Editing a minibinder against a Sciaridae peptidylprolyl isomerase

A tyrosine on one strand marked the site on this target, a peptidylprolyl isomerase from Sciaridae. The binder's first helix, a loop and the start of its fourth helix all rested against it. The structures and binding effects described here were computed, not measured, and may be mistaken.

Target sequence: MKTVASICIVLAALSSIVNSQKLQITVEENIEDCQYRAQKGDTLYTYYTGTFENGEVFDSNVGKRPYTFRLGARQVIRGMEQGTLGMCEGEKRELIIPSELAYGENGAGDIIPPNTTLIFQVELVKIMRNDEL

Starting minibinder, 87 residues: DKMLDAALKMILEGAYHHIKNLEDEKDREKGRKVFERAKNAKTRIERIKTLIKLFEILKPVAKRVPSKPYIPQALEYLKAALKILEQ

Co-folded model of the target and the binder:
């Protein structure tokens, strides 16, 4: 019992170390009969809450207008593009985005420090396909 | 200069996306009108000046994380380009 628990703790720690350098995606609310999955070129309407690793919220649009971006158009950080690809309408995901897929060593103004991992809870509320200028 | 024109086109296209994210419908309508002026501008200087006005309207969405391009950076680029062209 104790030896198995110790092994599980070490394996979890190793998994955390490896995953700290790449995007981690957890599907928190799945959609069983998905008609449309987000693909490059789609306009996505999202709600999100972004937190630092310590749980402090740095931004959220929950309760406000959905945040809109075109997937693949470099309108959002790379981790958000990778983490929303393939989402169904109504799906919720947690994204743990390493700084290399976020704002990197430069950060973002006075909001995101350099070399900072970002955690997003994301809900995809709508996909608009063939949205043209 | 072809490089400047390409950059202005990319900045204009990015601005359209940001207009949709403005909370107030009156600001969205104002943004759309200025966007059309920038799109239809006849000279580089006119386009740059109009894009600067547009990005001032977009400042409320500048703090949205996860957004790119970072709106203050685009505004700095436009102001620098204008200063060079007016020399």
């Amino acid at each position: 019992m104790k030896t198995v628990a110790s092994i599980c703790i070490v394996l979890a720690a190793l998994s955390s170390i490896v995953n700290s350098q790449k995007l981690q995606i957890t599907v928190e609310e799945n959609i069983e009969d998905c008609q449309y999955r987000a693909q490059k070129g789609d306009t996505l309407y999202t709600y999100y809450t972004g937190t630092f690793e310590n749980g402090e919220v740095f931004d959220s649009n929950v309760g406000k207008r959905p945040y809109t971006f075109r997937l693949g158009a470099r309108q959002v950080i790379r981790g958000m593009e990778q983490g929303t690809l393939g989402m169904c309408e109504g799906e919720k995901r947690e994204l743990i985005i390493p700084s290399e897929l976020a704002y990197g060593e430069n950060g973002a103004g006075d909001i995101i420090p350099p070399n900072t991992t970002l955690i997003f809870q994301v809900e995809l509320v709508k996909i608009m396909r063939n949205d043209e200028l | 200069d072809k490089m400047l024109d390409a950059a202005l086109k990319m900045i204009l296209e990015g601005a359209y996306h940001h207009i949709k994210n403005l909370e107030d419908e009156k600001d969205r309508e104002k943004g759309r009108k200025v966007f059309e002026r920038a799109k239809n501008a006849k000279t580089r200087i006119e386009r740059i000046k109009t894009l600067i006005k547009l990005f001032e309207i977009l400042k409320p969405v500048a703090k949205r994380v996860p957004s790119k391009p970072y709106i203050p950076q685009a505004l700095e680029y436009l102001k620098a380009a204008l200063k060079i062209l007016e020399q």

That tyrosine was Y67. Beside it, binder V65 and P66 sat in a largely hydrophobic pocket that included target Y48, F58, Y103 and F120, while binder R64 paired with target D59. Helix 1 ran past target T68, Q75 and L133. Each round edited the best design so far, called the template, and was judged against it.

Round 1. E13D, in helix 1, gave a better predicted binder and became the template. The glutamate had rested against target L133, whereas the shorter aspartate formed a salt bridge with target R70 and a hydrogen bond to Q75. With the charge unchanged, the gain probably came from where the carboxylate sat. Binder Y16 and K20 also picked up hydrogen bonds to target D131 and Y45, respectively.

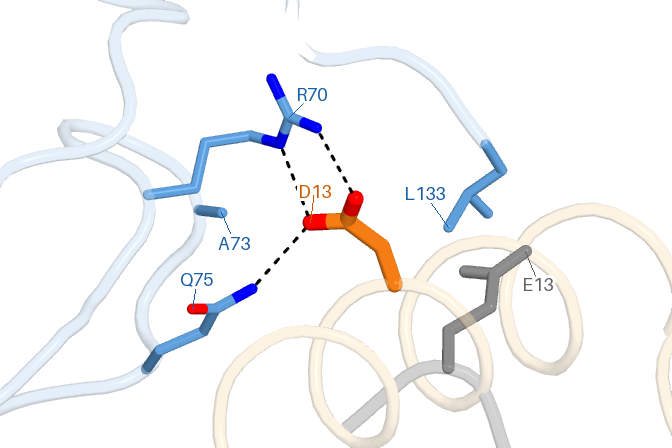
E13D near target R70, Q75 and L133, with the old side chain gray, the new one orange and target residues blue. Throughout, dashed lines are the polar contacts of just the one model drawn; a bond that most other predictions lack is treated as absent in the text.

Round 2. K20L, K53E and P69T together reduced predicted binding. In helix 1, leucine kept the backbone hydrogen bond to target R65 but could not replace lysine's polar links to Y45 and D131. Binder position 69, in helix 4, left target Y103, and D13 lost its new partners. Position 53, in helix 3, made no lasting contact before or after. No single edit could be blamed.

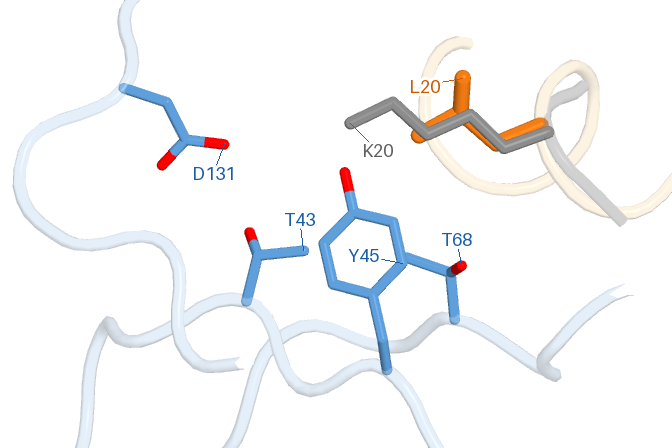
K20L with target T43, Y45, T68 and D131.

Round 3. D13E, K68T and P69V made a much poorer predicted binder, one that could not be placed reliably on the target. The first edit undid the earlier gain, and the others replaced helix 4 residues that had lain against target Y103. Their separate costs were unknown.

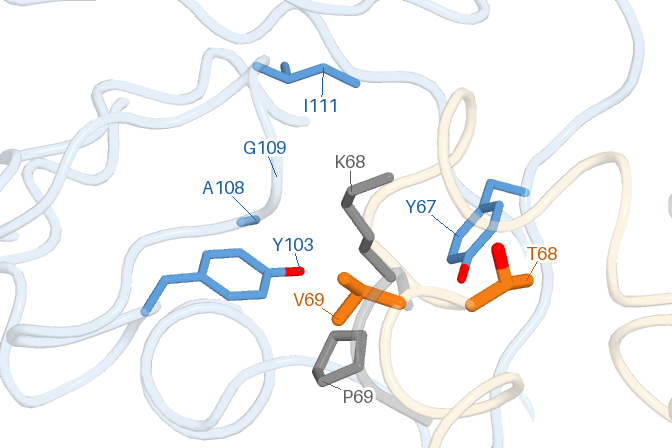
K68T and P69V laid onto the template's pose, near target Y103, A108 and I111.

Round 4. With N21Q, in helix 1, predicted binding fell sharply. The asparagine had nestled against target Y67 and T68 and hydrogen-bonded to the T68 backbone. Glutamine kept only the Y67 contact, suggesting that an extra methylene carried the amide out of position.

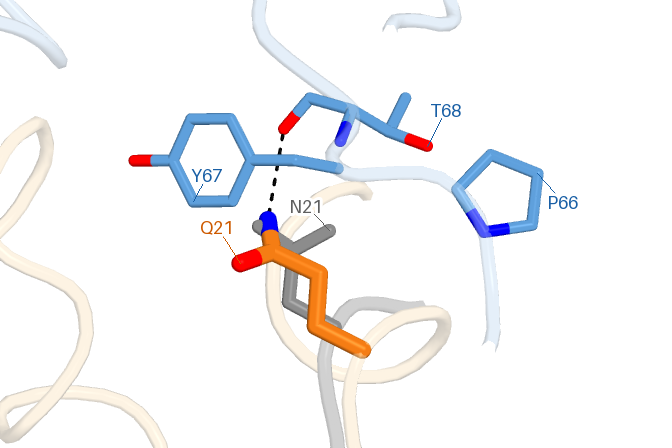
N21Q beside target P66, Y67 and T68.

Round 5. V65N, at the start of helix 4, greatly reduced predicted binding and left no dependable model of the complex. Valine had been tucked against target F58, Y103 and I112. Asparagine is similar in size, but its amide probably paid a steep price for shedding water in such greasy surroundings.

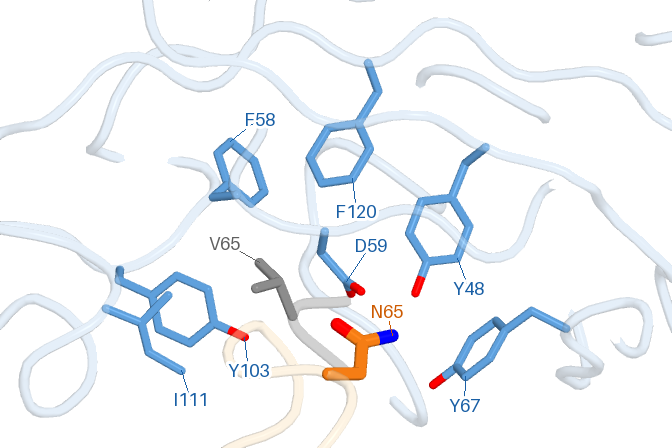
V65N overlaid on the template's pose, among target F58, D59 and Y103.

Round 6. D13R was a poorer predicted binder. The aspartate's bonds to target R70 and Q75 disappeared, and arginine only grazed L133. Putting a positive charge beside target R70 plausibly turned an attraction into a repulsion.

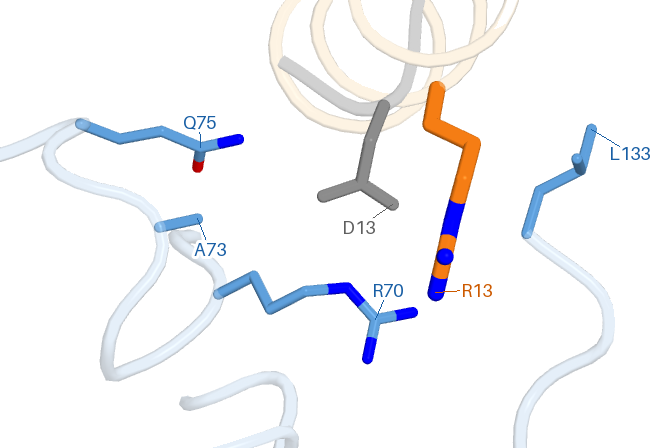
D13R with target R70, Q75 and L133.

Round 7. Combining D13N, N21F and E23Y left predicted binding far lower, with no trustworthy placement. The edits removed the charge that had paired with target R70, the amide that had bonded to T68, and a loop acid lying beside target K64 and R65. Any of these losses, or the added aromatic bulk, could have mattered.

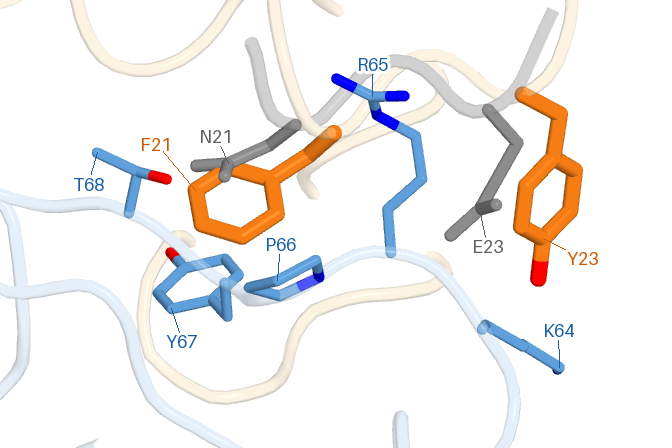
N21F and E23Y on the template's pose, near target K64, R65, Y67 and T68.

Round 8. R64E, in the loop before helix 4, produced a far poorer predicted binder whose position on the target was uncertain. Arginine had formed a salt bridge with target D59, bonded to the S60 backbone and leaned on N61 and Y67. Glutamate was probably repelled by D59, and the nearby target K64 apparently could not compensate.

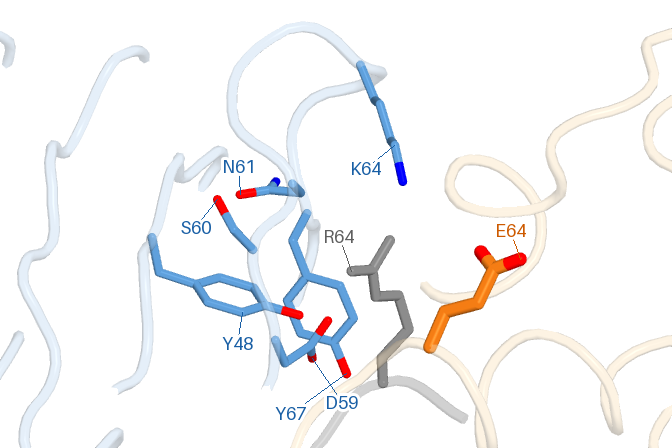
R64E superimposed on the template's pose, with target D59, S60, K64 and Y67.

Round 9. Y16W, in helix 1, lowered predicted binding. Tryptophan still lay against target L133 but lost tyrosine's hydrogen bond to D131. Binder D13 also let go of target R70 and Q75, so the larger ring may have shifted how the helix sat.

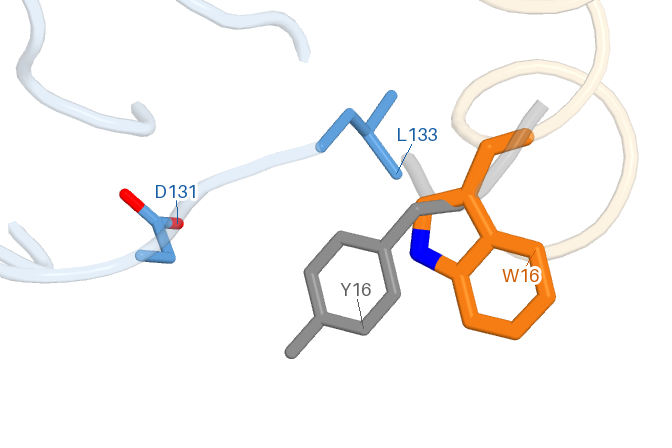
Y16W beside target D131 and L133.

Round 10. After N21Q, V65W and K68Q, predicted binding was greatly reduced. Binder Q21 did find hydrogen bonds, to target T68 and the P66 backbone. However, W65 lay against target N61 and Y67 instead of in valine's pocket, and position 68 traded target Y103 and A108 for Y67. Tryptophan may have been too large, though N21Q had already been very costly alone.

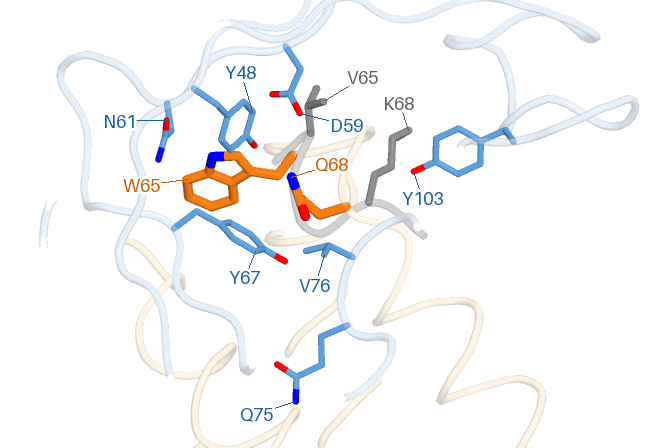
V65W and K68Q near target N61, Y67 and Y103, with the template laid onto the new pose.

Round 11. The loop edit E23Q gave a poorer predicted binder. Glutamate had rested against target K64 and R65, which glutamine merely brushed. Since the two side chains have nearly the same shape, the negative charge was probably what suited this basic patch.

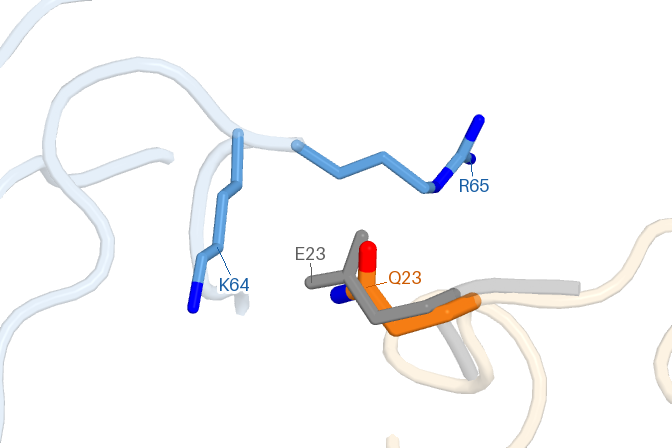
E23Q beside target K64 and R65.

Round 12. K20W, L22E and R28Q cut predicted binding steeply, and no reliable arrangement emerged. Binder K20 had bonded to target Y45 and D131, while loop residue L22 had scarcely reached target R65. Replacing R28, in helix 2, removed a like charge near that arginine, but any benefit was hidden in the combination.

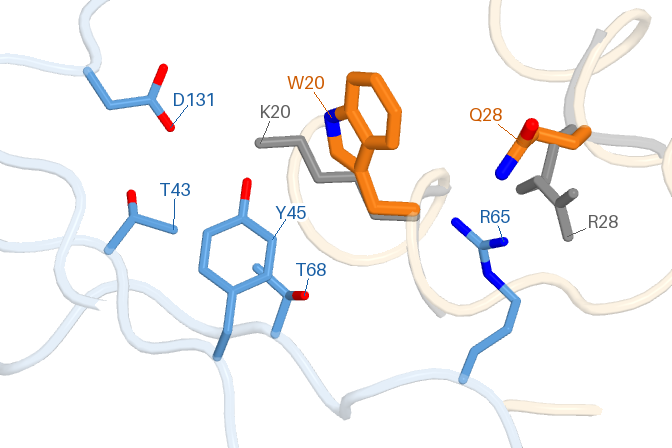
K20W and R28Q on the template's pose, with target Y45, R65 and D131.

Round 13. D13Y, E23Q and Y70L yielded a poorer predicted binder. Tyrosine at 13 settled on target L133 in place of the bonds to R70 and Q75, and Q23 again only skimmed the basic patch. In helix 4, leucine at 70 preserved the contact with target Q75. Losing the two acids was the likeliest cause, given the earlier single edits.

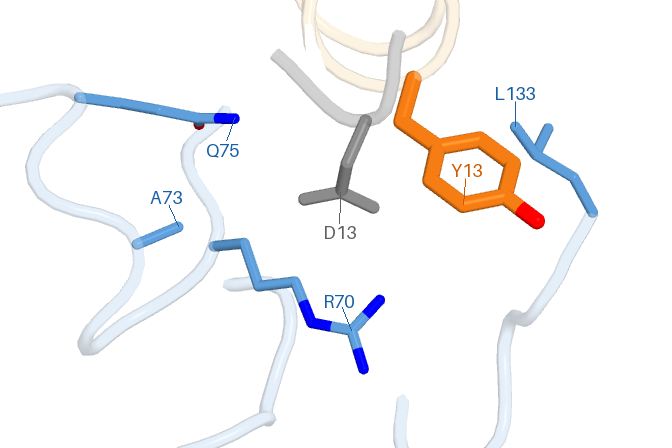
D13Y among target R70, Q75 and L133.

Round 14. R64K reduced predicted binding severely, and the binder could not be positioned with confidence. Positive charge alone was evidently insufficient. Lysine lacks arginine's flat, branched head, which may have been what let one side chain bond to target D59 and S60 while lying against Y67.

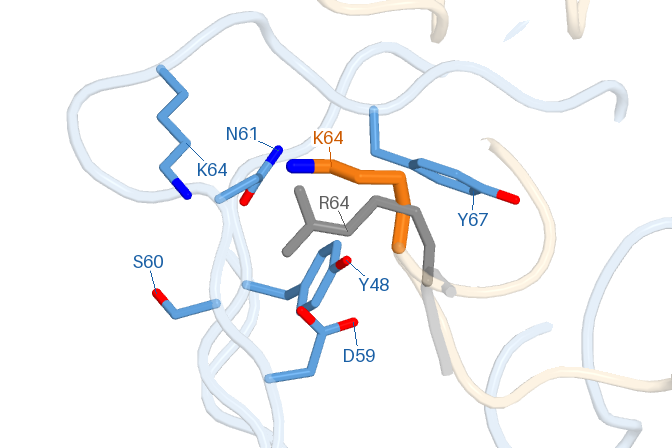
R64K laid onto the template's pose, near target D59, S60 and Y67.

Round 15. P69T alone gave a far better predicted binder and joined D13 in the template. Threonine touched target Y103 as proline had, while binder S67 gained contact with target V76 and E23 lost it with target K64. These small shifts did not explain so large a gain, though replacing proline may have relaxed the helix backbone. In hindsight, the loss in round 2 probably came from K20L or K53E, with K20L the stronger suspect.

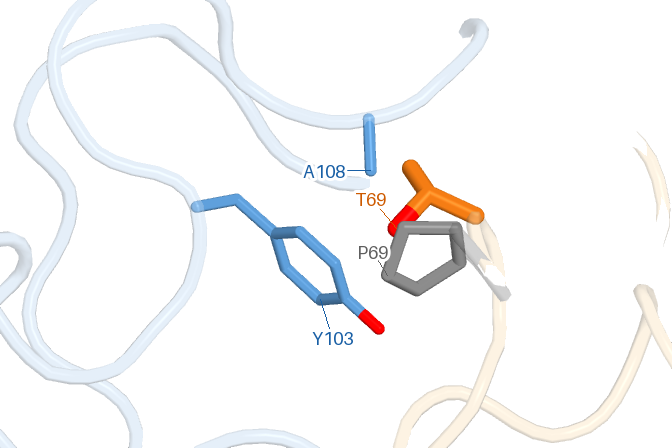
P69T beside target Y103 and A108.

Round 16. H18N, R64H and Q73N improved predicted binding, and all were kept. Histidine gave up the salt bridge but hydrogen-bonded to target Y48 and D59 and stayed against N61 and Y67. Flat like arginine's head yet mostly neutral, it may also have eased repulsion from target K64. Binder N18, in helix 1, only grazed target Y67, and N73, in helix 4, made no persistent contact. R64H was a plausible contributor, but was never tested alone.

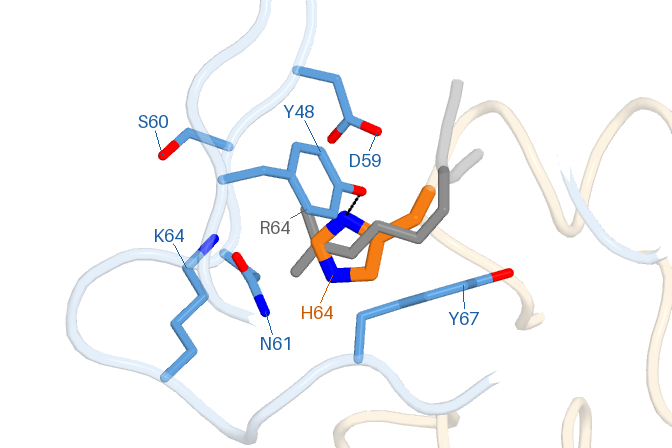
R64H with target Y48, D59, N61, K64 and Y67.

The best design overall came from round 16 and carried E13D, H18N, R64H, P69T and Q73N. It was a far better predicted binder than the start, with a confidently modelled interface.

Final sequence: DKMLDAALKMILDGAYHNIKNLEDEKDREKGRKVFERAKNAKTRIERIKTLIKLFEILKPVAKHVPSKTYIPNALEYLKAALKILEQ

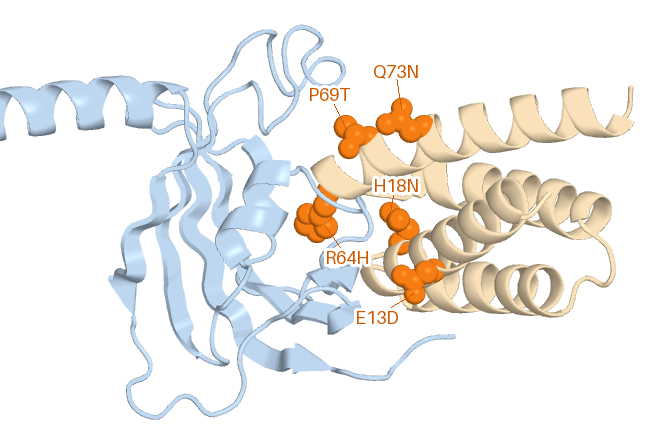
The final complex, with the target pale blue, the binder pale orange and side chains that differ from the start as orange spheres.

At the pocket, the predictions favored a compact hydrophobic valine at binder position 65, against target F58 and Y103, and threonine over proline at 69. Position 64 did best with a flat hydrogen-bonding group facing target D59 and Y67, either arginine or, alongside its companion edits, histidine. Along helix 1 and the following loop, they favored precisely placed polar groups: aspartate at 13 for target R70 and Q75, asparagine at 21 for the target T68 backbone, and glutamate at 23 for target K64 and R65. Tyrosine at 16 and probably lysine at 20 were also worth keeping.

The predictions argued against asparagine at 65, tryptophan at 16, an acid at 64, and reversing the charge at 13 or removing it at 23. Even conservative swaps needed care, since glutamine at 21 and lysine at 64 kept the general chemistry yet greatly reduced predicted binding.